Biochemist: The target is a DUF7674 domain-containing protein from the Chryseobacterium group: MNYKEAVSEIIKVIPQSKKDFSETYISNNPYMVINTFLRYIKKSIQENNNEVIQQYFQKMNDLYEKGDAALKNAVENVFIYSLDSLTFSCKAVRRQEIFSMLSLSLNKKYLHQVYKSGL

The starting design is a 71-residue minibinder: SKTIEEKVEDIQELFNIAREQLAERDDENAEKLLRALQEVIAELEDEGIDDEELEEIKERVEELLEEIENN

Backbone model:
Amino acid sequence: MNYKEAVSEIIKVIPQSKKDFSETYISNNPYMVINTFLRYIKKSIQENNNEVIQQYFQKMNDLYEKGDAALKNAVENVFIYSLDSLTFSCKAVRRQEIFSMLSLSLNKKYLHQVYKSGL
Amino acid sequence: SKTIEEKVEDIQELFNIAREQLAERDDENAEKLLRALQEVIAELEDEGIDDEELEEIKERVEELLEEIENN
């Protein structure tokens, strides 16, 4: 799955994002694609809508699993690296609930990035 | 459609992530993101966007990439 196919997958779960992806500077760059998706995830966490958060995390997990090298790298560099910031205002139980929605593969990438600065 | 200000904010968000990666000494990932930002900025310039804040970010991206290559 390349990042142009990822745009189609994101629009399936977030139809209102179609107008964002009509901008070529967004849809032609995997980091901009993932950052745009992240903005919707951030909004769903702020609105405390667990069903929507789970749906978006499942899509992000699928993009990572099926993504090519460029798409996987964008998920790691933009989404995974932003997880602490994304959940900063959450209480510990809430943050743990959100992190439990990550696939094993993405959870391993998050832990690797966290321990990288301590190793 | 997005305004110029909204487009520049998108660039600033990615730039802030790259700055955090450098603060964590994750130079490899920061370099990849900074080079992707150069491509996005060039695309916006080709669309005719002439914005002072965008130019400042472009210059900062170039400086950070040079610092990475010199280390």

Where do they meet?

Structural biologist: Two binder helices cover a mostly helical site, with target Tyr25, Tyr31, Met32, Val78 and Tyr81 bordered by charged Glu23, Arg39 and Lys116. All structures and substitution effects here are computed, not measured.

Biochemist: Take Lys7Arg with Glu43Met. Binder Lys7 pairs with target Glu23 and touches Tyr25; Glu43 rests against target Thr24 and Tyr25. Is binding up, down or flat?

Structural biologist: Predicted flat, so the start stays. Both replacements keep those contacts, arginine preserving the positive charge.

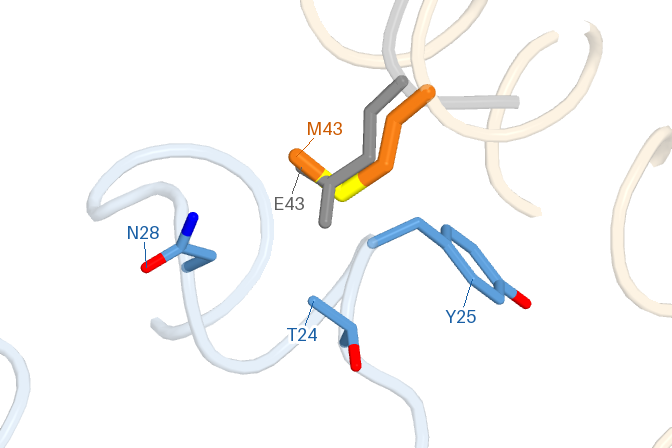
Glu43Met near target Thr24 and Tyr25, with the old side chain gray, the new orange and target residues blue. In every panel, a dashed line is a polar contact in that particular model; a bond that most other predictions lack is treated as absent in the text.

Biochemist: Binder Gln21 hydrogen-bonds to target Asn77's backbone and touches Tyr81. Verdict on Gln21Phe?

Structural biologist: Neutral, by prediction. The ring lies against both residues, perhaps offsetting the lost bond.

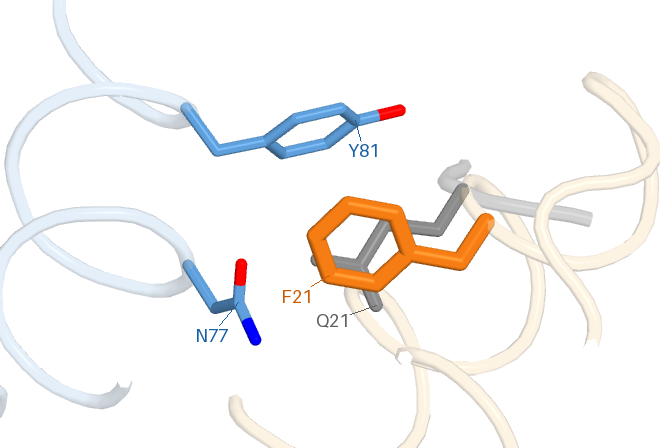
Gln21Phe beside target Asn77 and Tyr81.

Biochemist: Binder Leu44 touches target Tyr25, and Glu47 hydrogen-bonds to target Thr24. Where does Leu44Lys with Glu47Leu stand?

Structural biologist: Far behind the best design so far in predicted binding. Neither new residue holds a steady contact, which probably loosens this end of the second helix. The blame cannot be apportioned.

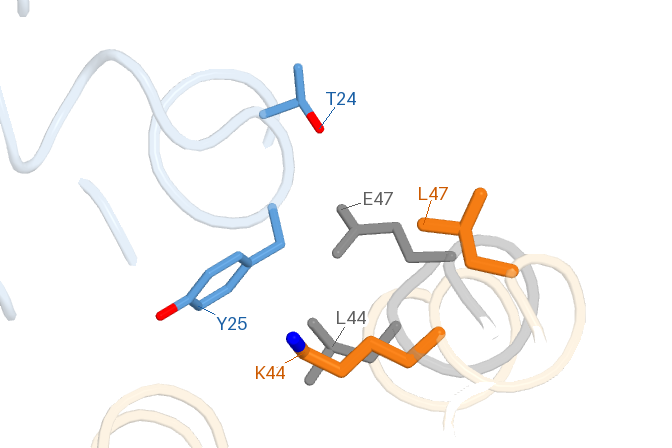
Leu44Lys and Glu47Leu with target Thr24 and Tyr25.

Biochemist: Binder Asp10 and Glu13 both salt-bridge target Arg39, and hydrogen-bond to target Tyr25 and Asn35 respectively. Which way does Asp10Asn with Glu13Asp move binding?

Structural biologist: The prediction is flat. Asp13 only grazes its partners, but Asn10 hydrogen-bonds to target Tyr25 and Arg39, which may compensate.

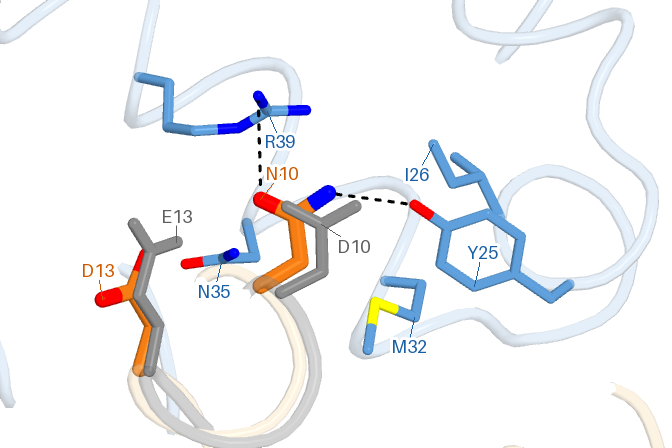
Asp10Asn and Glu13Asp near target Tyr25, Asn35 and Arg39.

Biochemist: Your verdict on Glu13Arg with Lys32Gly? Glu13 has those same partners, while binder Lys32 skims target Tyr31 and Asn73.

Structural biologist: Computed as neutral. Gly32 hardly touches the target. Arg13 keeps the Asn35 bond but brings like charge beside target Arg39, which loses its bridge to binder Asp10. The contacts don't explain why that is tolerated.

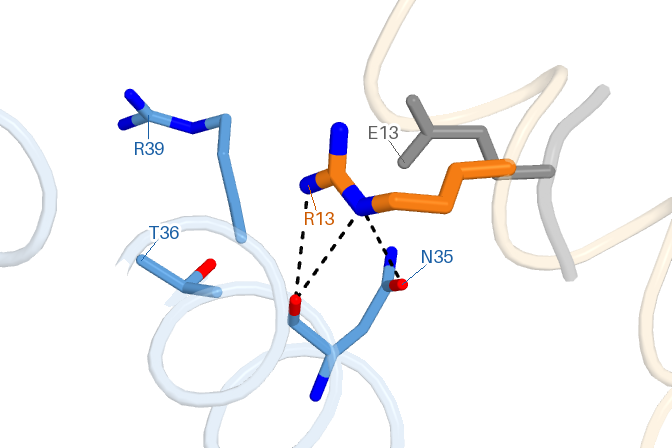
Glu13Arg beside target Asn35 and Arg39.

Biochemist: Binder Glu20 leans on target Tyr81. Where does Glu20Val place?

Structural biologist: Level, as modelled. Valine scarcely reaches the ring, suggesting the original contact contributes little.

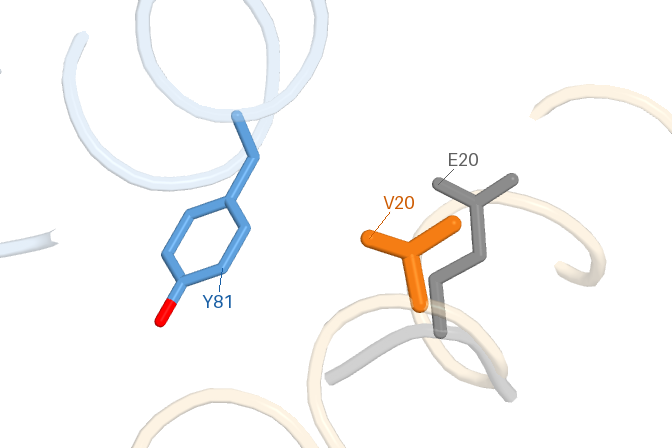
Glu20Val beside target Tyr81.

Biochemist: Glu43Arg with Leu44Val changes two residues touching target Tyr25. Up, down or flat?

Structural biologist: Flat in the prediction. Both keep their contacts, so a smaller hydrophobic residue seems adequate at 44.

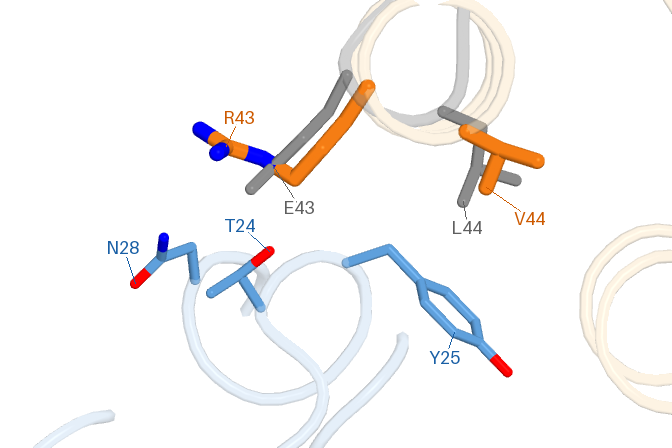
Glu43Arg and Leu44Val near target Thr24 and Tyr25.

Biochemist: Binder Ser1 brushes target Glu23, and Glu24 brushes target Tyr81 and Ser117. Verdict on Ser1Pro with Glu24Asp?

Structural biologist: Predicted neutral. Pro1 remains marginal and Asp24 settles against target Ser117, probably too peripheral to matter.

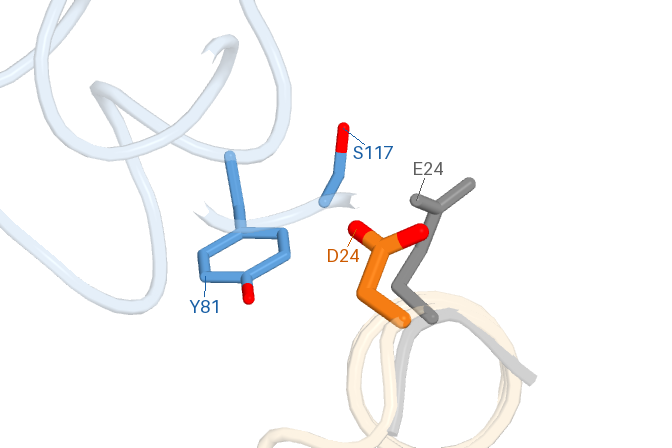
Glu24Asp near target Tyr81 and Ser117.

Biochemist: Binder Ala36 touches target Tyr31, and its backbone hydrogen-bonds to target Asn29. How does Ala36Ser compare?

Structural biologist: Ahead in predicted binding, making it the best design so far. Serine keeps the Tyr31 contact and hydrogen-bonds to target Asn29; its small hydroxyl plausibly suits that amide. Binder Lys2 and Ile11 also gain packing against target Glu23 and Met32 respectively.

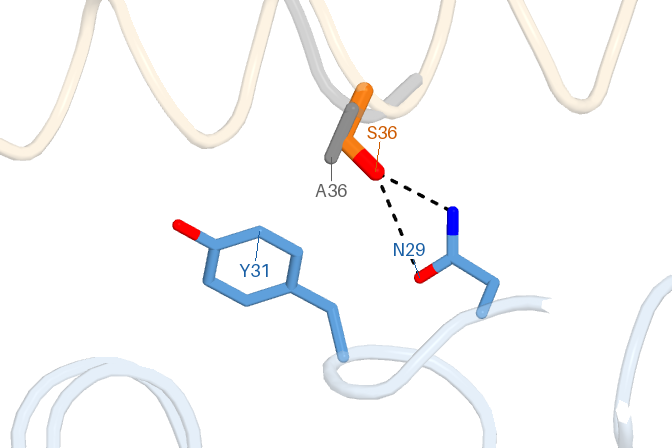
Ala36Ser beside target Asn29 and Tyr31.

Biochemist: With Ser36 carried forward, does Lys7Phe send binding up, down or nowhere? Lys7 still meets target Glu23 and Tyr25.

Structural biologist: Sharply down, by prediction. Phenylalanine touches Tyr25 but cannot form the salt bridge, and binder Lys2 and Ile11 lose their packing on target Ile26 and Met32. Since arginine is tolerated, positive charge probably matters here.

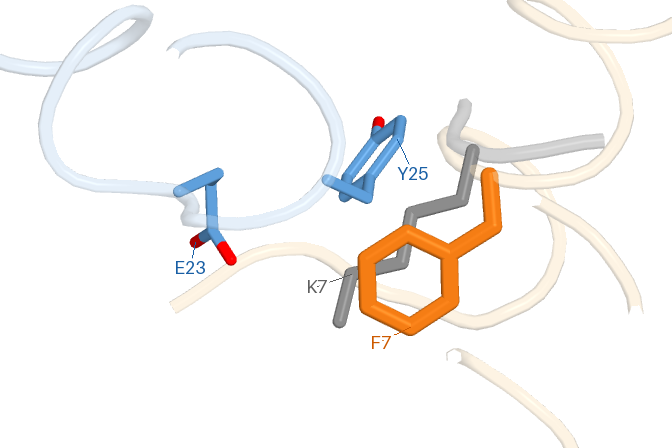
Lys7Phe beside target Glu23 and Tyr25.

Biochemist: Verdict on Glu13Asp with Glu20Arg? Glu13 engages target Asn35 and Arg39, while Glu20 now only grazes target Tyr81.

Structural biologist: Predicted beneficial, and both join Ser36 in the best design so far. Asp13 keeps both interactions, while Arg20 lies along target Tyr81 and hydrogen-bonds to its backbone. Arginine's reach and hydrogen-bond donors could explain the gain, but no mutant isolates either substitution.

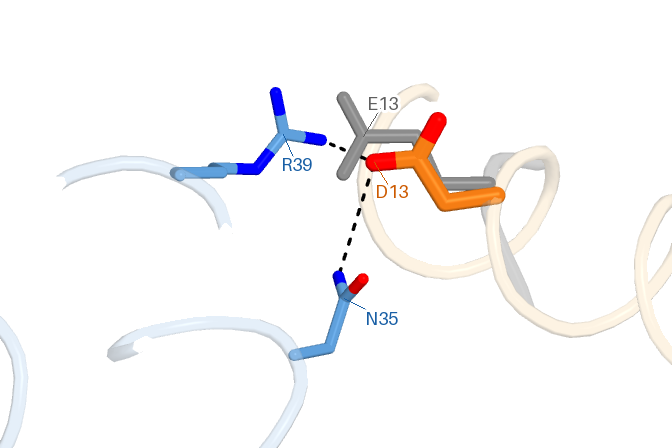
Glu13Asp beside target Asn35 and Arg39.

Biochemist: Binder Gln21 contacts target Asn77 and Tyr81; Asp26 hydrogen-bonds to that tyrosine and salt-bridges target Lys116. Where does Gln21Tyr with Asp26Arg stand?

Structural biologist: Behind, as computed. Tyr21 bonds to both its partners, but Arg26 replaces the salt bridge with like charge near Lys116. That reversal is the likelier cause, given the earlier tolerance of phenylalanine at 21.

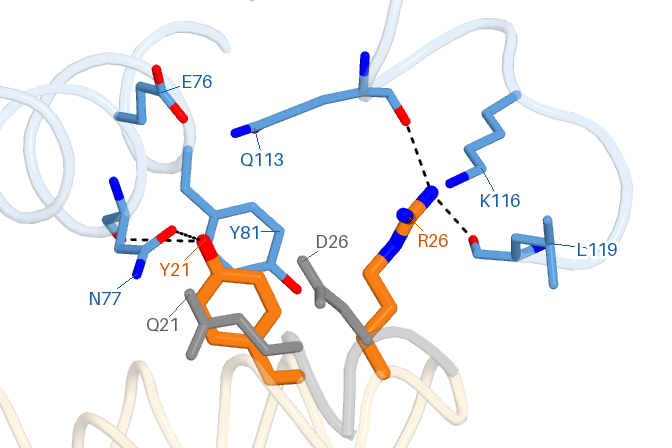
Gln21Tyr and Asp26Arg near target Asn77, Tyr81 and Lys116.

Biochemist: Binder Asp10 contacts target Tyr25, Met32 and Arg39. Up, down or flat for Asp10Gln?

Structural biologist: Predicted down. Glutamine hydrogen-bonds to target Tyr25 and Thr36 but loses Arg39, and binder Lys2 and Lys7 lose their bonds to target Glu23. Asparagine, also uncharged, is tolerated in the earlier double mutant, so extra length may be the trouble.

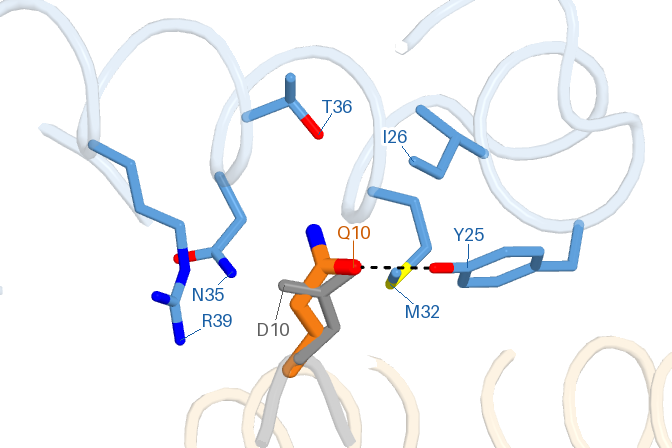
Asp10Gln near target Tyr25, Thr36 and Arg39.

Biochemist: Binder Leu33 touches target Tyr31, and Glu43 now hydrogen-bonds to target Thr24 and Tyr25's backbone. Verdict on Leu33Thr with Glu43Val?

Structural biologist: Neutral in the prediction. Both retain their packing, which apparently suffices, although position 43 loses its hydrogen bonds and binder Asn29 loses one to target Asn77.

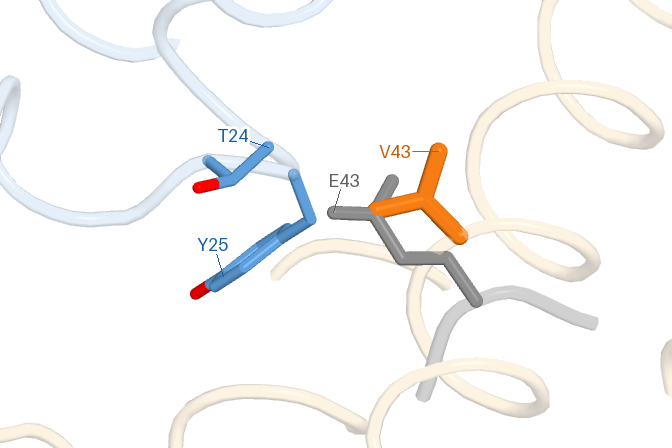
Glu43Val beside target Thr24 and Tyr25.

Biochemist: And where does Glu43Val alone stand, starting from those same glutamate contacts?

Structural biologist: Predicted level with the best design so far. Valine rests against target Thr24 and Tyr25, suggesting the hydrogen bonds add little.

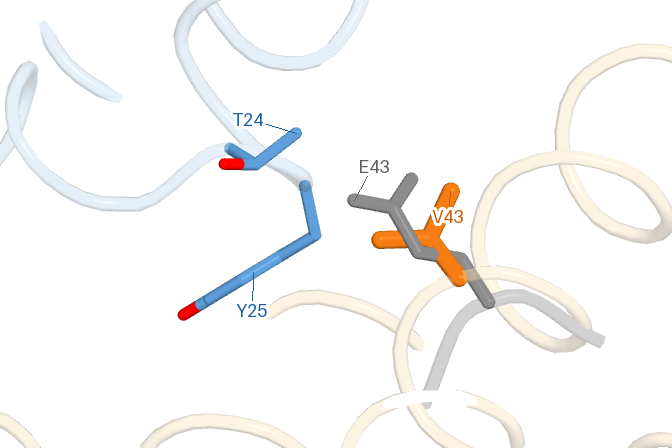
Glu43Val with target Thr24 and Tyr25.

Biochemist: Leu37Ile with Glu43Ala changes that glutamate and a leucine skimming target Met32. Up, down or flat?

Structural biologist: Flat, as modelled. Neither replacement makes a lasting contact, so even the packing at 43 looks dispensable.

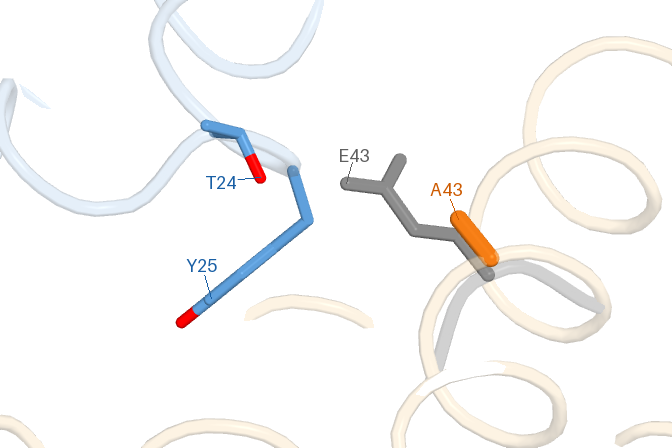
Glu43Ala near target Thr24 and Tyr25.

Biochemist: Which design comes out best overall?

Structural biologist: The one carrying Glu13Asp, Glu20Arg and Ala36Ser, predicted to bind far better than the start, with a confidently modelled interface: SKTIEEKVEDIQDLFNIARRQLAERDDENAEKLLRSLQEVIAELEDEGIDDEELEEIKERVEELLEEIENN

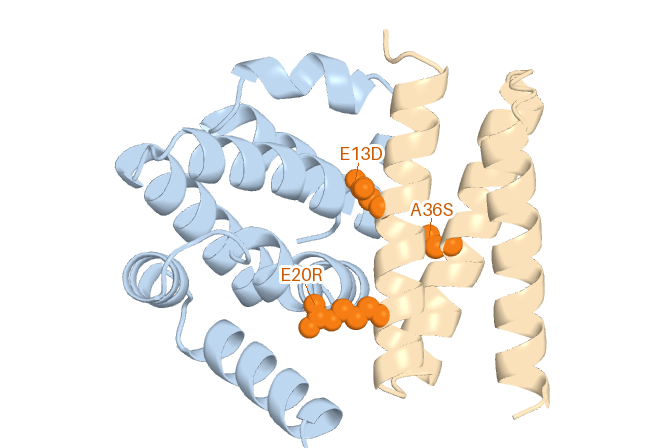
The final complex, target pale blue and binder pale orange, with side chains changed from the start as orange spheres.

Biochemist: So what does this target want from a binder?

Structural biologist: The predictions favor a hydrophobic center with well-matched polar edges. Binder Ile11, Leu14, Ile17 and Val40 cover target Tyr25, Tyr31, Met32 and Val78, though no mutant tests them. Binder position 44 suits leucine or valine against target Tyr25, and 36 a small hydroxyl beside target Asn29.

Around that center, they favor a positive residue at 7 for target Glu23, a short polar or acidic one at 10 for target Arg39, and probably an acid at 26 for target Lys116. Asp13 and Arg20 are favored together, facing target Arg39 and Tyr81, while 43 accepts many side chains. They argue against phenylalanine at 7, glutamine at 10, Tyr21 combined with Arg26, and giving up the contacts at 44 and 47 together.